# Substitutions in a minibinder against an F420-dependent oxidoreductase

The target is an F420-dependent oxidoreductase from Actinomycetes.

Target sequence: MSESRTPDSTPTADLLTPDLRRLLARPNPCVMATLRRDGSPVTVPTWYRLVGDRIHLNLDAGRVRLQHLRRDPRVALSVVEADDWYSHVSIQGRITEIAEDPDLSGIDALARHYTDQPYPVRDRARVDAWVEIERVHTWGSAARS

Starting binder sequence: DGPSIERTRAQFREAYPQLKEAAARDPNSDEAKALRKKVINYIVILLDESEGAEEFFQEVMNQ

Modelled complex:
């Protein structure tokens, strides 16, 4: 069992150990938690990518999940190694950047990562959202460094 | 909901029963793993793109 966390002053790079980076580099199953106005958590399966020290997400601009994140940027992610359920990570962080994805290159990067194909829906507005990681808790292969 | 969403719905309708059958035989087989990856990816797309995704999943999964 391994938990990598210190108060506010820890650079994100120190949280991202080599074993955690390897787990996050694969297109593993991911569930994202966001918060409703009343504080209730809501979860949804989603795609992610680790890019440098940040997590890249991409959302349809019209979905309620984006409205949740604009009101409350806190996010949690659970990423599970597809072939080893005991290897996983719990990530706490927050959205620090939201940017339009008008040419769909952001969602295409995620789609190619997960499916080896560009994203199939081309006529809806999307945004990139970037997560700064604040805490991690790792198990199994993700805990080894 | 556009034609690309309908194609993804059709792909899910095809893949989900195949996953159920393969997983019933052996949930850890290469076939079940490959189908699971496809189905999860279709779910991510449909949940992100379409209104009524939950009703659609209920329809297909409760056959």

Every structure and outcome here is computed, and none comes from a binding measurement.

## Helix 2 and the target surface beneath it

What happens when helix 2 of the starting binder, the first template, receives Asn41→Trp and Ile45→Gln?

The mutant scores below the template. Asn41 hydrogen-bonds to the target's Trp47 and Tyr114 backbone, while Ile45 rests against the target's Trp47, Tyr119 and Pro120. The mutant cannot be placed reliably. Added bulk at 41 or a polar group at 45 could be responsible.

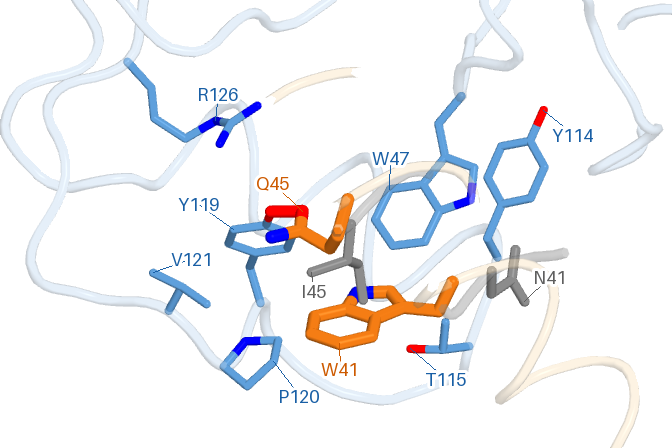
Asn41→Trp and Ile45→Gln, with old side chains gray, new ones orange, and target residues including Trp47, Tyr114 and Tyr119 blue. Each close-up shows one of several predicted models, with close polar atoms joined by dashes; the text follows the consensus of the predictions, so the two can differ.

How do Asp48→Asn and Glu49→Pro, at the end of the same helix, fare?

The modelled interaction gets weaker. Asp48 forms salt bridges with the target's Arg65 and Arg126, and Glu49 with its Arg124 and Arg126. With both charges removed, the binding arrangement becomes uncertain. Proline, which lacks a backbone amide hydrogen, may also distort the helix.

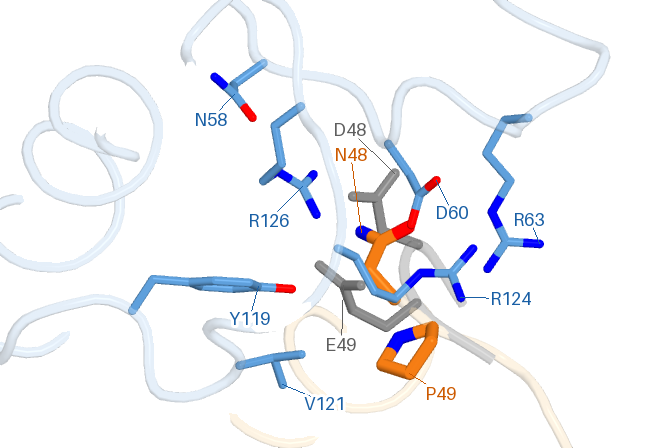
Asp48→Asn and Glu49→Pro beside the target's Asp60, Arg124 and Arg126.

What does Val44→Tyr do in the binder's helix 2?

It is predicted to diminish binding. Valine nestles against the target's Pro45, Thr46 and Trp47, whereas tyrosine yields no dependable model of the complex. The ring is probably too large for this space.

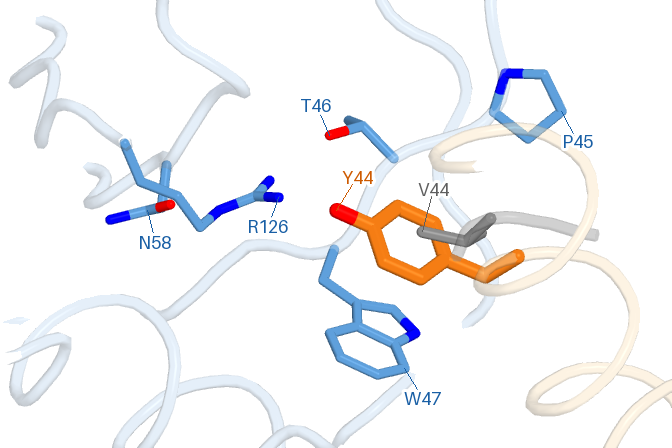
Binder Val44→Tyr with the target's Pro45, Thr46 and Trp47.

What about Lys33→Arg, earlier in that helix?

The mutant scores level with the template and is not kept. Lysine only grazes the target's Asp83, while arginine forms a salt bridge with it. Elsewhere, binder Leu47 loses contact with the target's Val44. A peripheral salt bridge may be worth little because water competes for both charges.

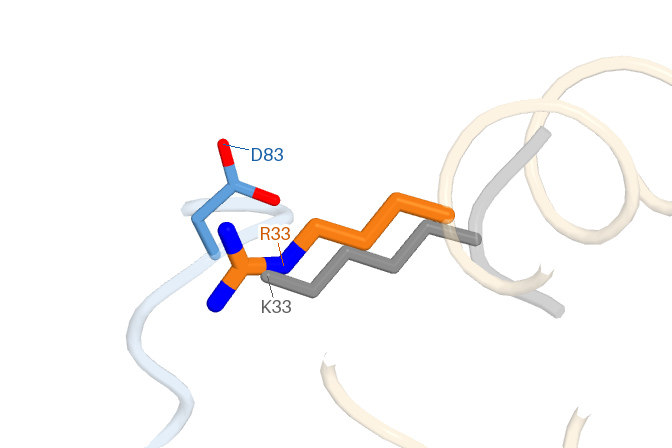
Lys33→Arg next to the target's Asp83.

How does the binder respond to Ile40→Phe and Leu47→Met, both in helix 2?

The modelled interface improves greatly, and this mutant becomes the template. Ile40 has no lasting target contact, but phenylalanine reaches the target's Pro29 and Tyr114, whose rings suit an aromatic partner. Met47 retains leucine's contact with the target's Val44, giving up the contact with its Pro45 and a backbone hydrogen bond to its Arg65. The new ring contacts are a plausible cause, although neither substitution is tested alone.

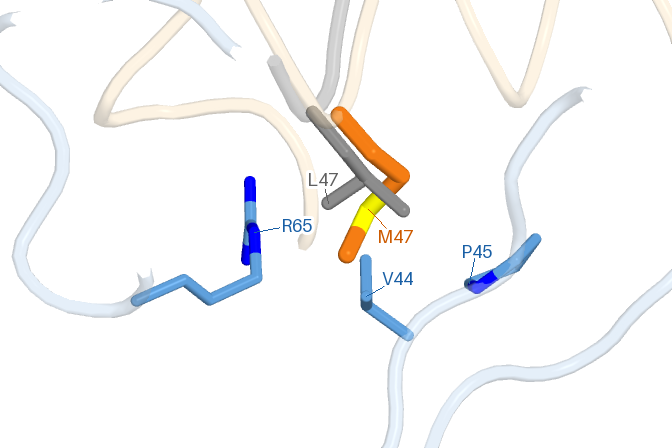
Leu47→Met with the target's Val44, Pro45 and Arg65.

What follows from Ile45→Trp and Met47→Phe on this template?

The mutant scores far below it. Ile45 fits among the target's Trp47, Tyr119 and Pro120, and Met47 leans on the target's Val44. With a rigid ring at each position, the binder finds no convincing placement, which suggests crowding at one or both.

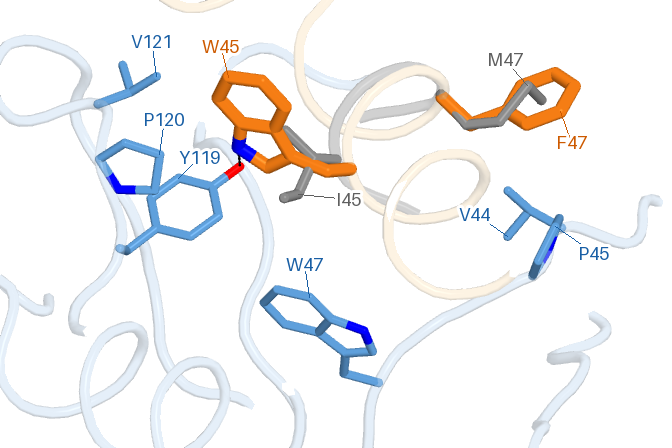
Ile45→Trp and Met47→Phe among the target's Val44, Trp47, Tyr119 and Pro120.

## Helix 1 and the middle of the interface

What is the effect of Ile5→Val in the binder's helix 1?

Predicted binding is essentially unchanged, so the template stays. Either side chain just brushes the target's Val121. New polar contacts appear elsewhere, including a salt bridge from binder Asp1 to the target's Arg124, without a net benefit.

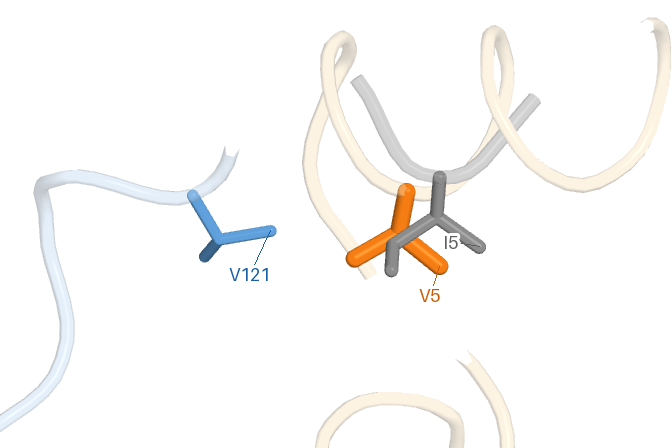
Ile5→Val near the target's Val121.

How does Asn41→Asp in helix 2 compare with the template?

It is expected to reduce affinity. Aspartate preserves the hydrogen bond to the target's Trp47 and still lies against its Trp47, Tyr114 and Thr115, but it cannot donate asparagine's hydrogen bond to the Tyr114 backbone. That loss may matter, as may the cost of putting a charge in a closely packed spot.

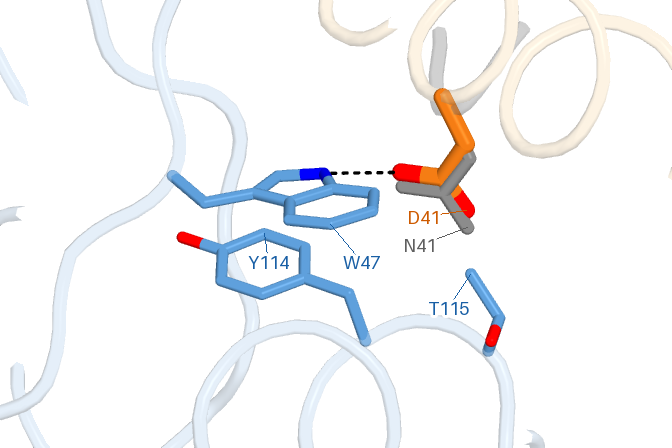
Asn41→Asp with the target's Trp47, Tyr114 and Thr115.

And Phe40→Glu, at the neighboring binder position?

The modelled interface deteriorates. Phenylalanine's contacts with the target's Pro29 and Tyr114 vanish, and glutamate finds no stable partner. This supports the idea that the ring contributes by covering a largely nonpolar patch.

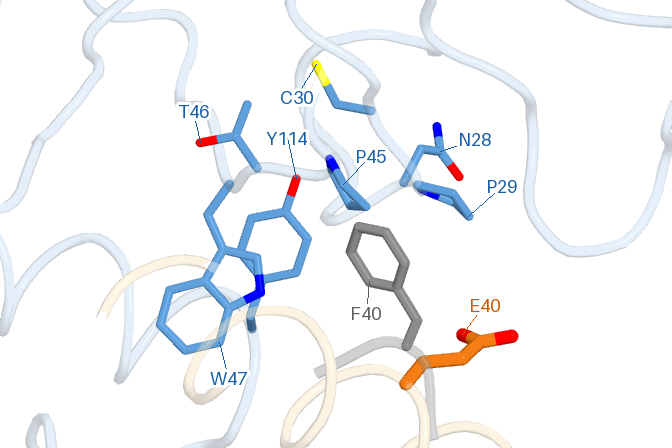
Phe40→Glu near the target's Pro29, Pro45 and Tyr114.

What results from pairing Asp1→Lys, at the binder's N-terminus, with Val44→Met in helix 2?

The modelled interaction gets much weaker, and the binder's position becomes uncertain. Asp1 has no persistent target contact in the template, whereas Val44 sits against the target's Pro45, Thr46 and Trp47. Methionine's length is therefore the likelier problem, though the charge reversal cannot be excluded.

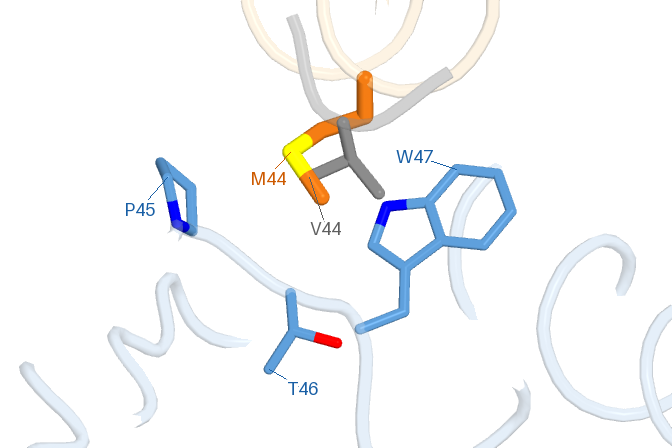
Binder Val44→Met beside the target's Pro45, Thr46 and Trp47.

Where does the helix 2 substitution Asn41→Tyr leave the binder?

It is predicted to diminish binding sharply. Asparagine tucks against the target's Trp47, Tyr114 and Thr115, and tyrosine gives no trustworthy bound arrangement. This echoes the earlier mutant containing Trp41 and suggests too little room for a ring.

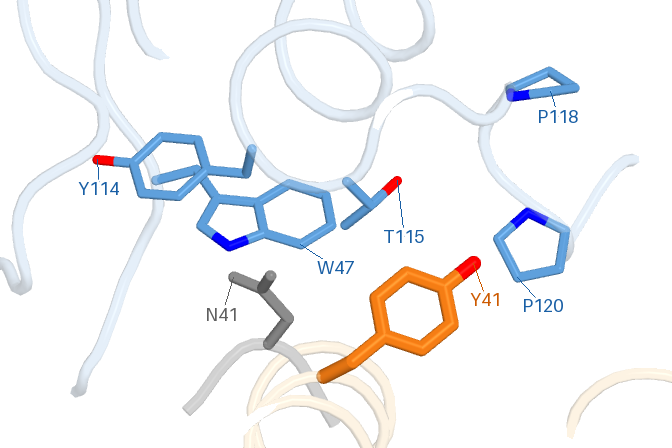
Asn41→Tyr among the target's Trp47, Tyr114, Thr115 and Pro118.

How do Ile5→Trp in helix 1 and Val44→Leu in helix 2 work out together?

The mutant scores far below the template, with no well-defined complex. Ile5 is marginal to the interface, while binder Val44 is seated on the target's Pro45, Thr46 and Trp47. Leucine is also hydrophobic but is longer and branches differently, so shape may be decisive. The bulky tryptophan could interfere too.

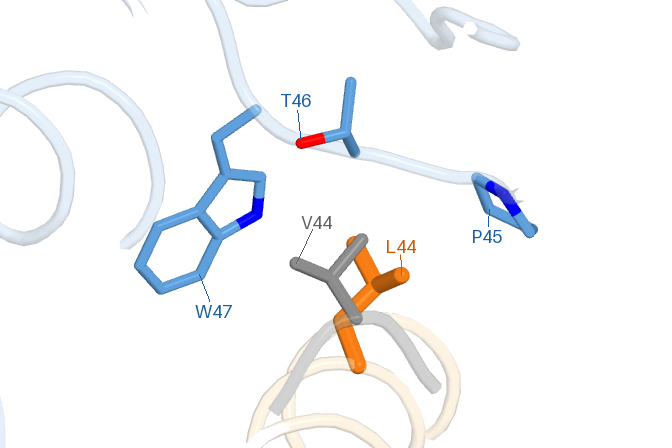
Binder Val44→Leu with the target's Pro45, Thr46 and Trp47.

What does Ser4→Ala change in helix 1?

It is predicted to boost binding, and the mutant becomes the template. Serine hydrogen-bonds to the target's Pro120 backbone and touches its Val121. Alanine gives up that bond and lies against both residues, while binder Glu49 gains a backbone hydrogen bond to the target's Arg124. A methyl group may suit these nonpolar neighbors better, and alanine also favors a helix.

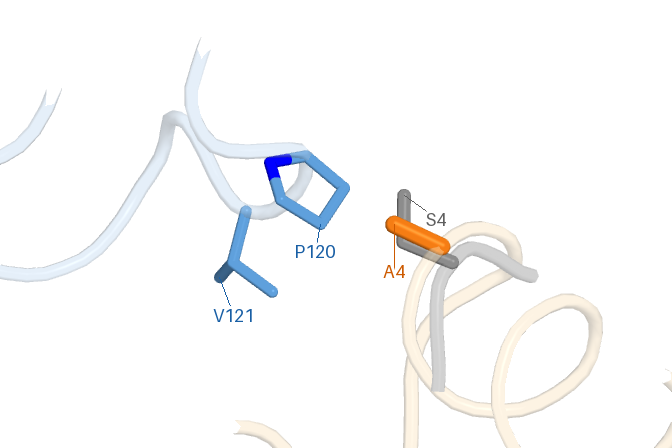
Ser4→Ala beside the target's Pro120 and Val121.

## The charged patch and the periphery

What happens with Asn41→Val and Glu49→Ala in helix 2?

The mutant scores about the same as the template, which is retained. Valine stays against the target's Trp47 and Thr115 without asparagine's hydrogen bonds. Alanine still touches the target's Val121 but loses the salt bridges to its Arg124 and Arg126 and the hydrogen bond to its Tyr119. Removing Glu49's repulsion with the target's Asp60 may compensate, as may a new bond from binder Asp48 to Tyr119. In this pairing, the polar contacts at 41 and 49 appear dispensable.

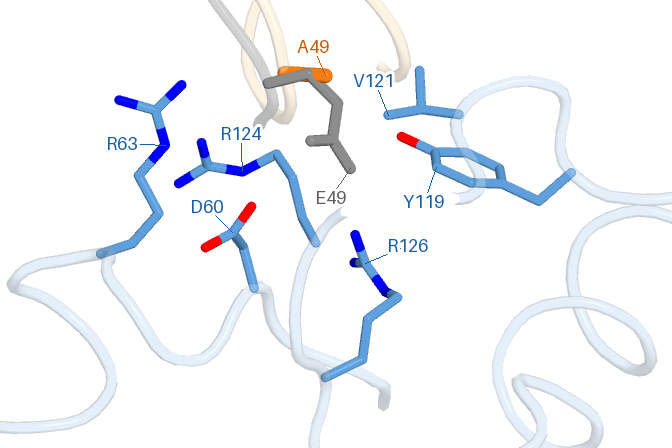
Glu49→Ala with the target's Asp60, Tyr119, Val121, Arg124 and Arg126.

How does Ile5→Val fare alongside Phe57→Ile in the binder's helix 3?

The pair is expected to enhance affinity, and both substitutions enter the template. Ile5 skims the target's Val121 and Arg124, valine skims only Val121, and neither residue at 57 holds a target contact. The contacts do not explain the gain. Ile5→Val alone is neutral on an earlier template, which hints at an effect of position 57 within the binder's fold.

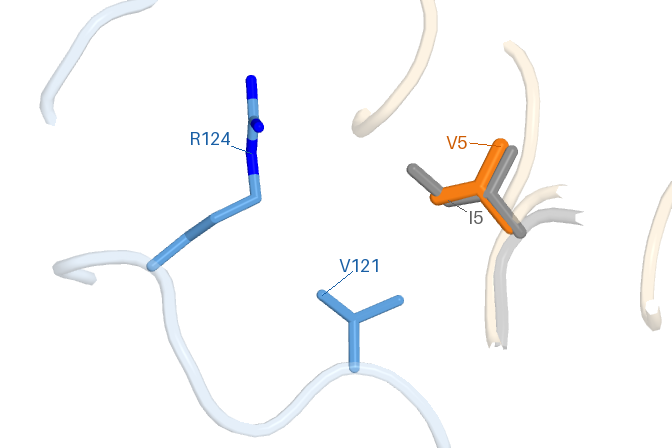
Ile5→Val near the target's Val121 and Arg124.

What comes of Tyr42→Leu in helix 2 and Glu51→Pro in the following loop?

The modelled interaction holds steady, and neither is carried forward. Position 42 has no regular target partner before or after, and position 51 makes only glancing contact with the target's Arg63. Both seem tolerant of these changes.

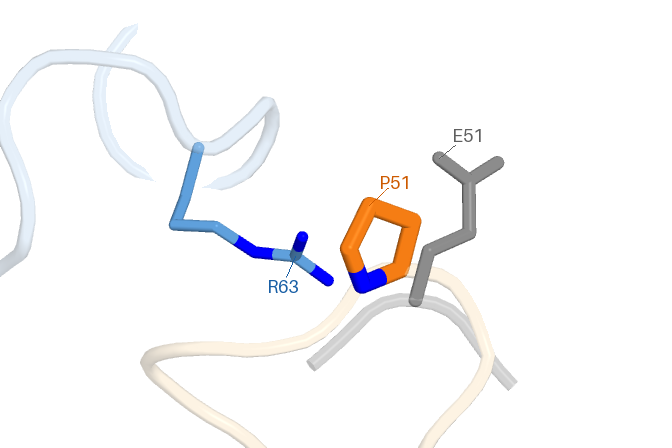
Glu51→Pro next to the target's Arg63.

## Ring contacts and polar partners along helix 2

How does a mutant with Phe40→Tyr in helix 2 and Glu51→Gln in the loop compare?

It scores on a par with the template, which stays in place. Tyrosine keeps the contacts with the target's Pro29 and Tyr114, adds its Pro45, and hydrogen-bonds to the backbone of its Cys30 and Thr46. Those bonds may only repay the cost of taking the hydroxyl out of water. Gln51, like glutamate, hardly reaches the target's Arg63.

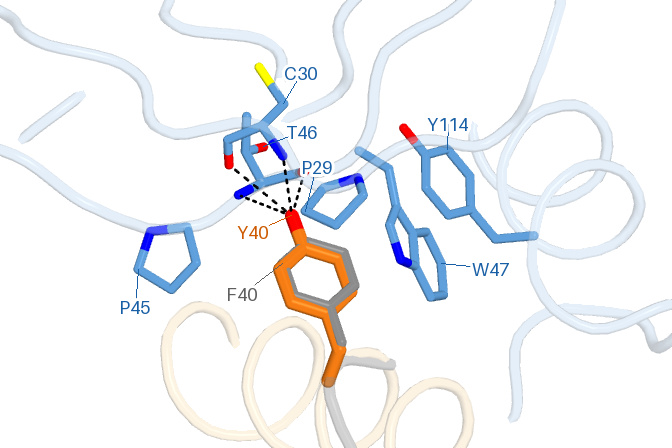
Phe40→Tyr among the target's Pro29, Cys30, Thr46 and Tyr114.

What do Lys33→Asn and Glu49→Gln do, toward opposite ends of helix 2?

Expected affinity is about the same, and the template is unchanged. Position 33 remains at the fringe of the target's Asp83. Gln49 loses the salt bridges to the target's Arg124 and Arg126 but hydrogen-bonds to its Asp60, a like-charged neighbor for glutamate. The loss and gain plausibly cancel.

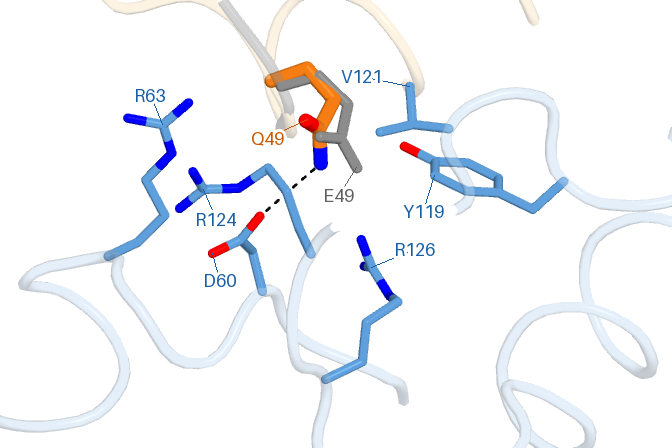
Glu49→Gln beside the target's Asp60, Arg124 and Arg126.

What is the outcome of Phe40→Trp with Val44→Ile in the same helix?

The modelled interface deteriorates markedly. Tryptophan keeps the target's Pro29 but trades its Tyr114 for Pro45. Isoleucine touches the same target residues as valine, yet binder Met47 leaves the target's Val44 and binder Asp48 loses its bond to the target's Asp60 backbone. Both now engage the target's Arg63. Extra bulk at either substituted position may shift the helix.

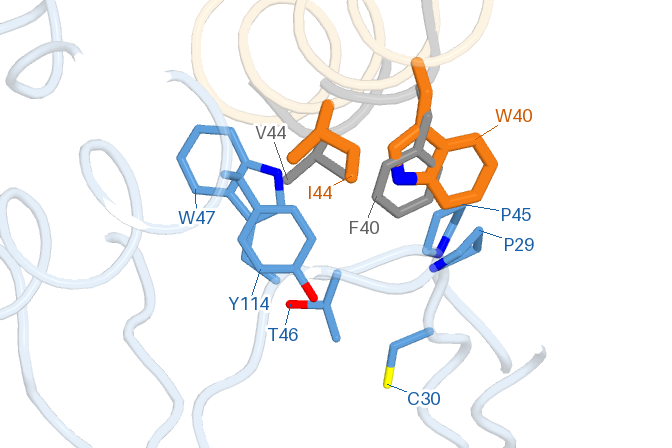
Binder Phe40→Trp and Val44→Ile with the target's Pro29, Pro45, Trp47 and Tyr114.

## The whole interface

The best design carries Ser4→Ala, Ile5→Val, Ile40→Phe, Leu47→Met and Phe57→Ile. It scores far above the starting binder, and its interface is predicted with confidence.

Final binder sequence: DGPAVERTRAQFREAYPQLKEAAARDPNSDEAKALRKKVFNYIVILMDESEGAEEFIQEVMNQ

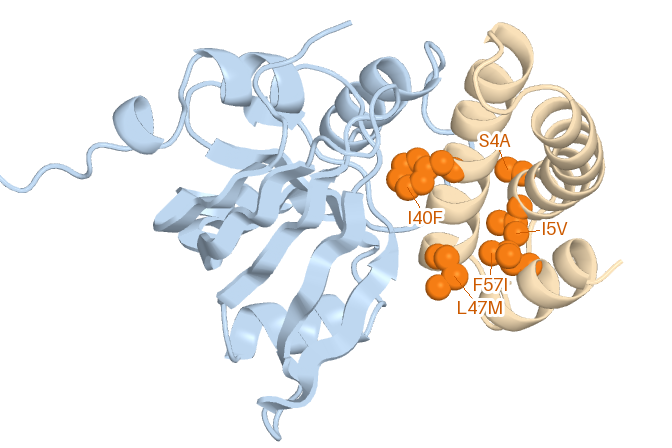
The final complex, with the target pale blue, the binder pale orange and side chains that differ from the start as orange spheres.

The predictions favor a closely fitted helix 2, with binder positions 40, 41, 44 and 45 at the heart of the interface. Position 40 suits phenylalanine, or apparently tyrosine, against the target's Pro29 and Tyr114. Position 41 suits a compact, uncharged residue beside the target's Trp47. Valine at 44 and isoleucine at 45 are best retained: every mutant altering either scores lower, although most also carry a second substitution.

Around this core, the models favor alanine at 4 against the target's Pro120 and Val121, and accommodate methionine at 47 against its Val44. Binder Asp48 pairs with the target's Arg65 and Arg126 and seems worth keeping, though it is never changed alone. The charge at binder position 49 appears optional, perhaps because the target's Asp60 offsets the nearby arginines.

The predictions argue against rings at 41, acidic residues at 40 or 41, and anything larger than valine at 44. Paired substitutions also cast doubt on tryptophan at 40 or 45, glutamine at 45, phenylalanine at 47 and proline at 49. Overall, they favor side chains of fitting size and nonpolar contact over simply adding hydrogen bonds or salt bridges.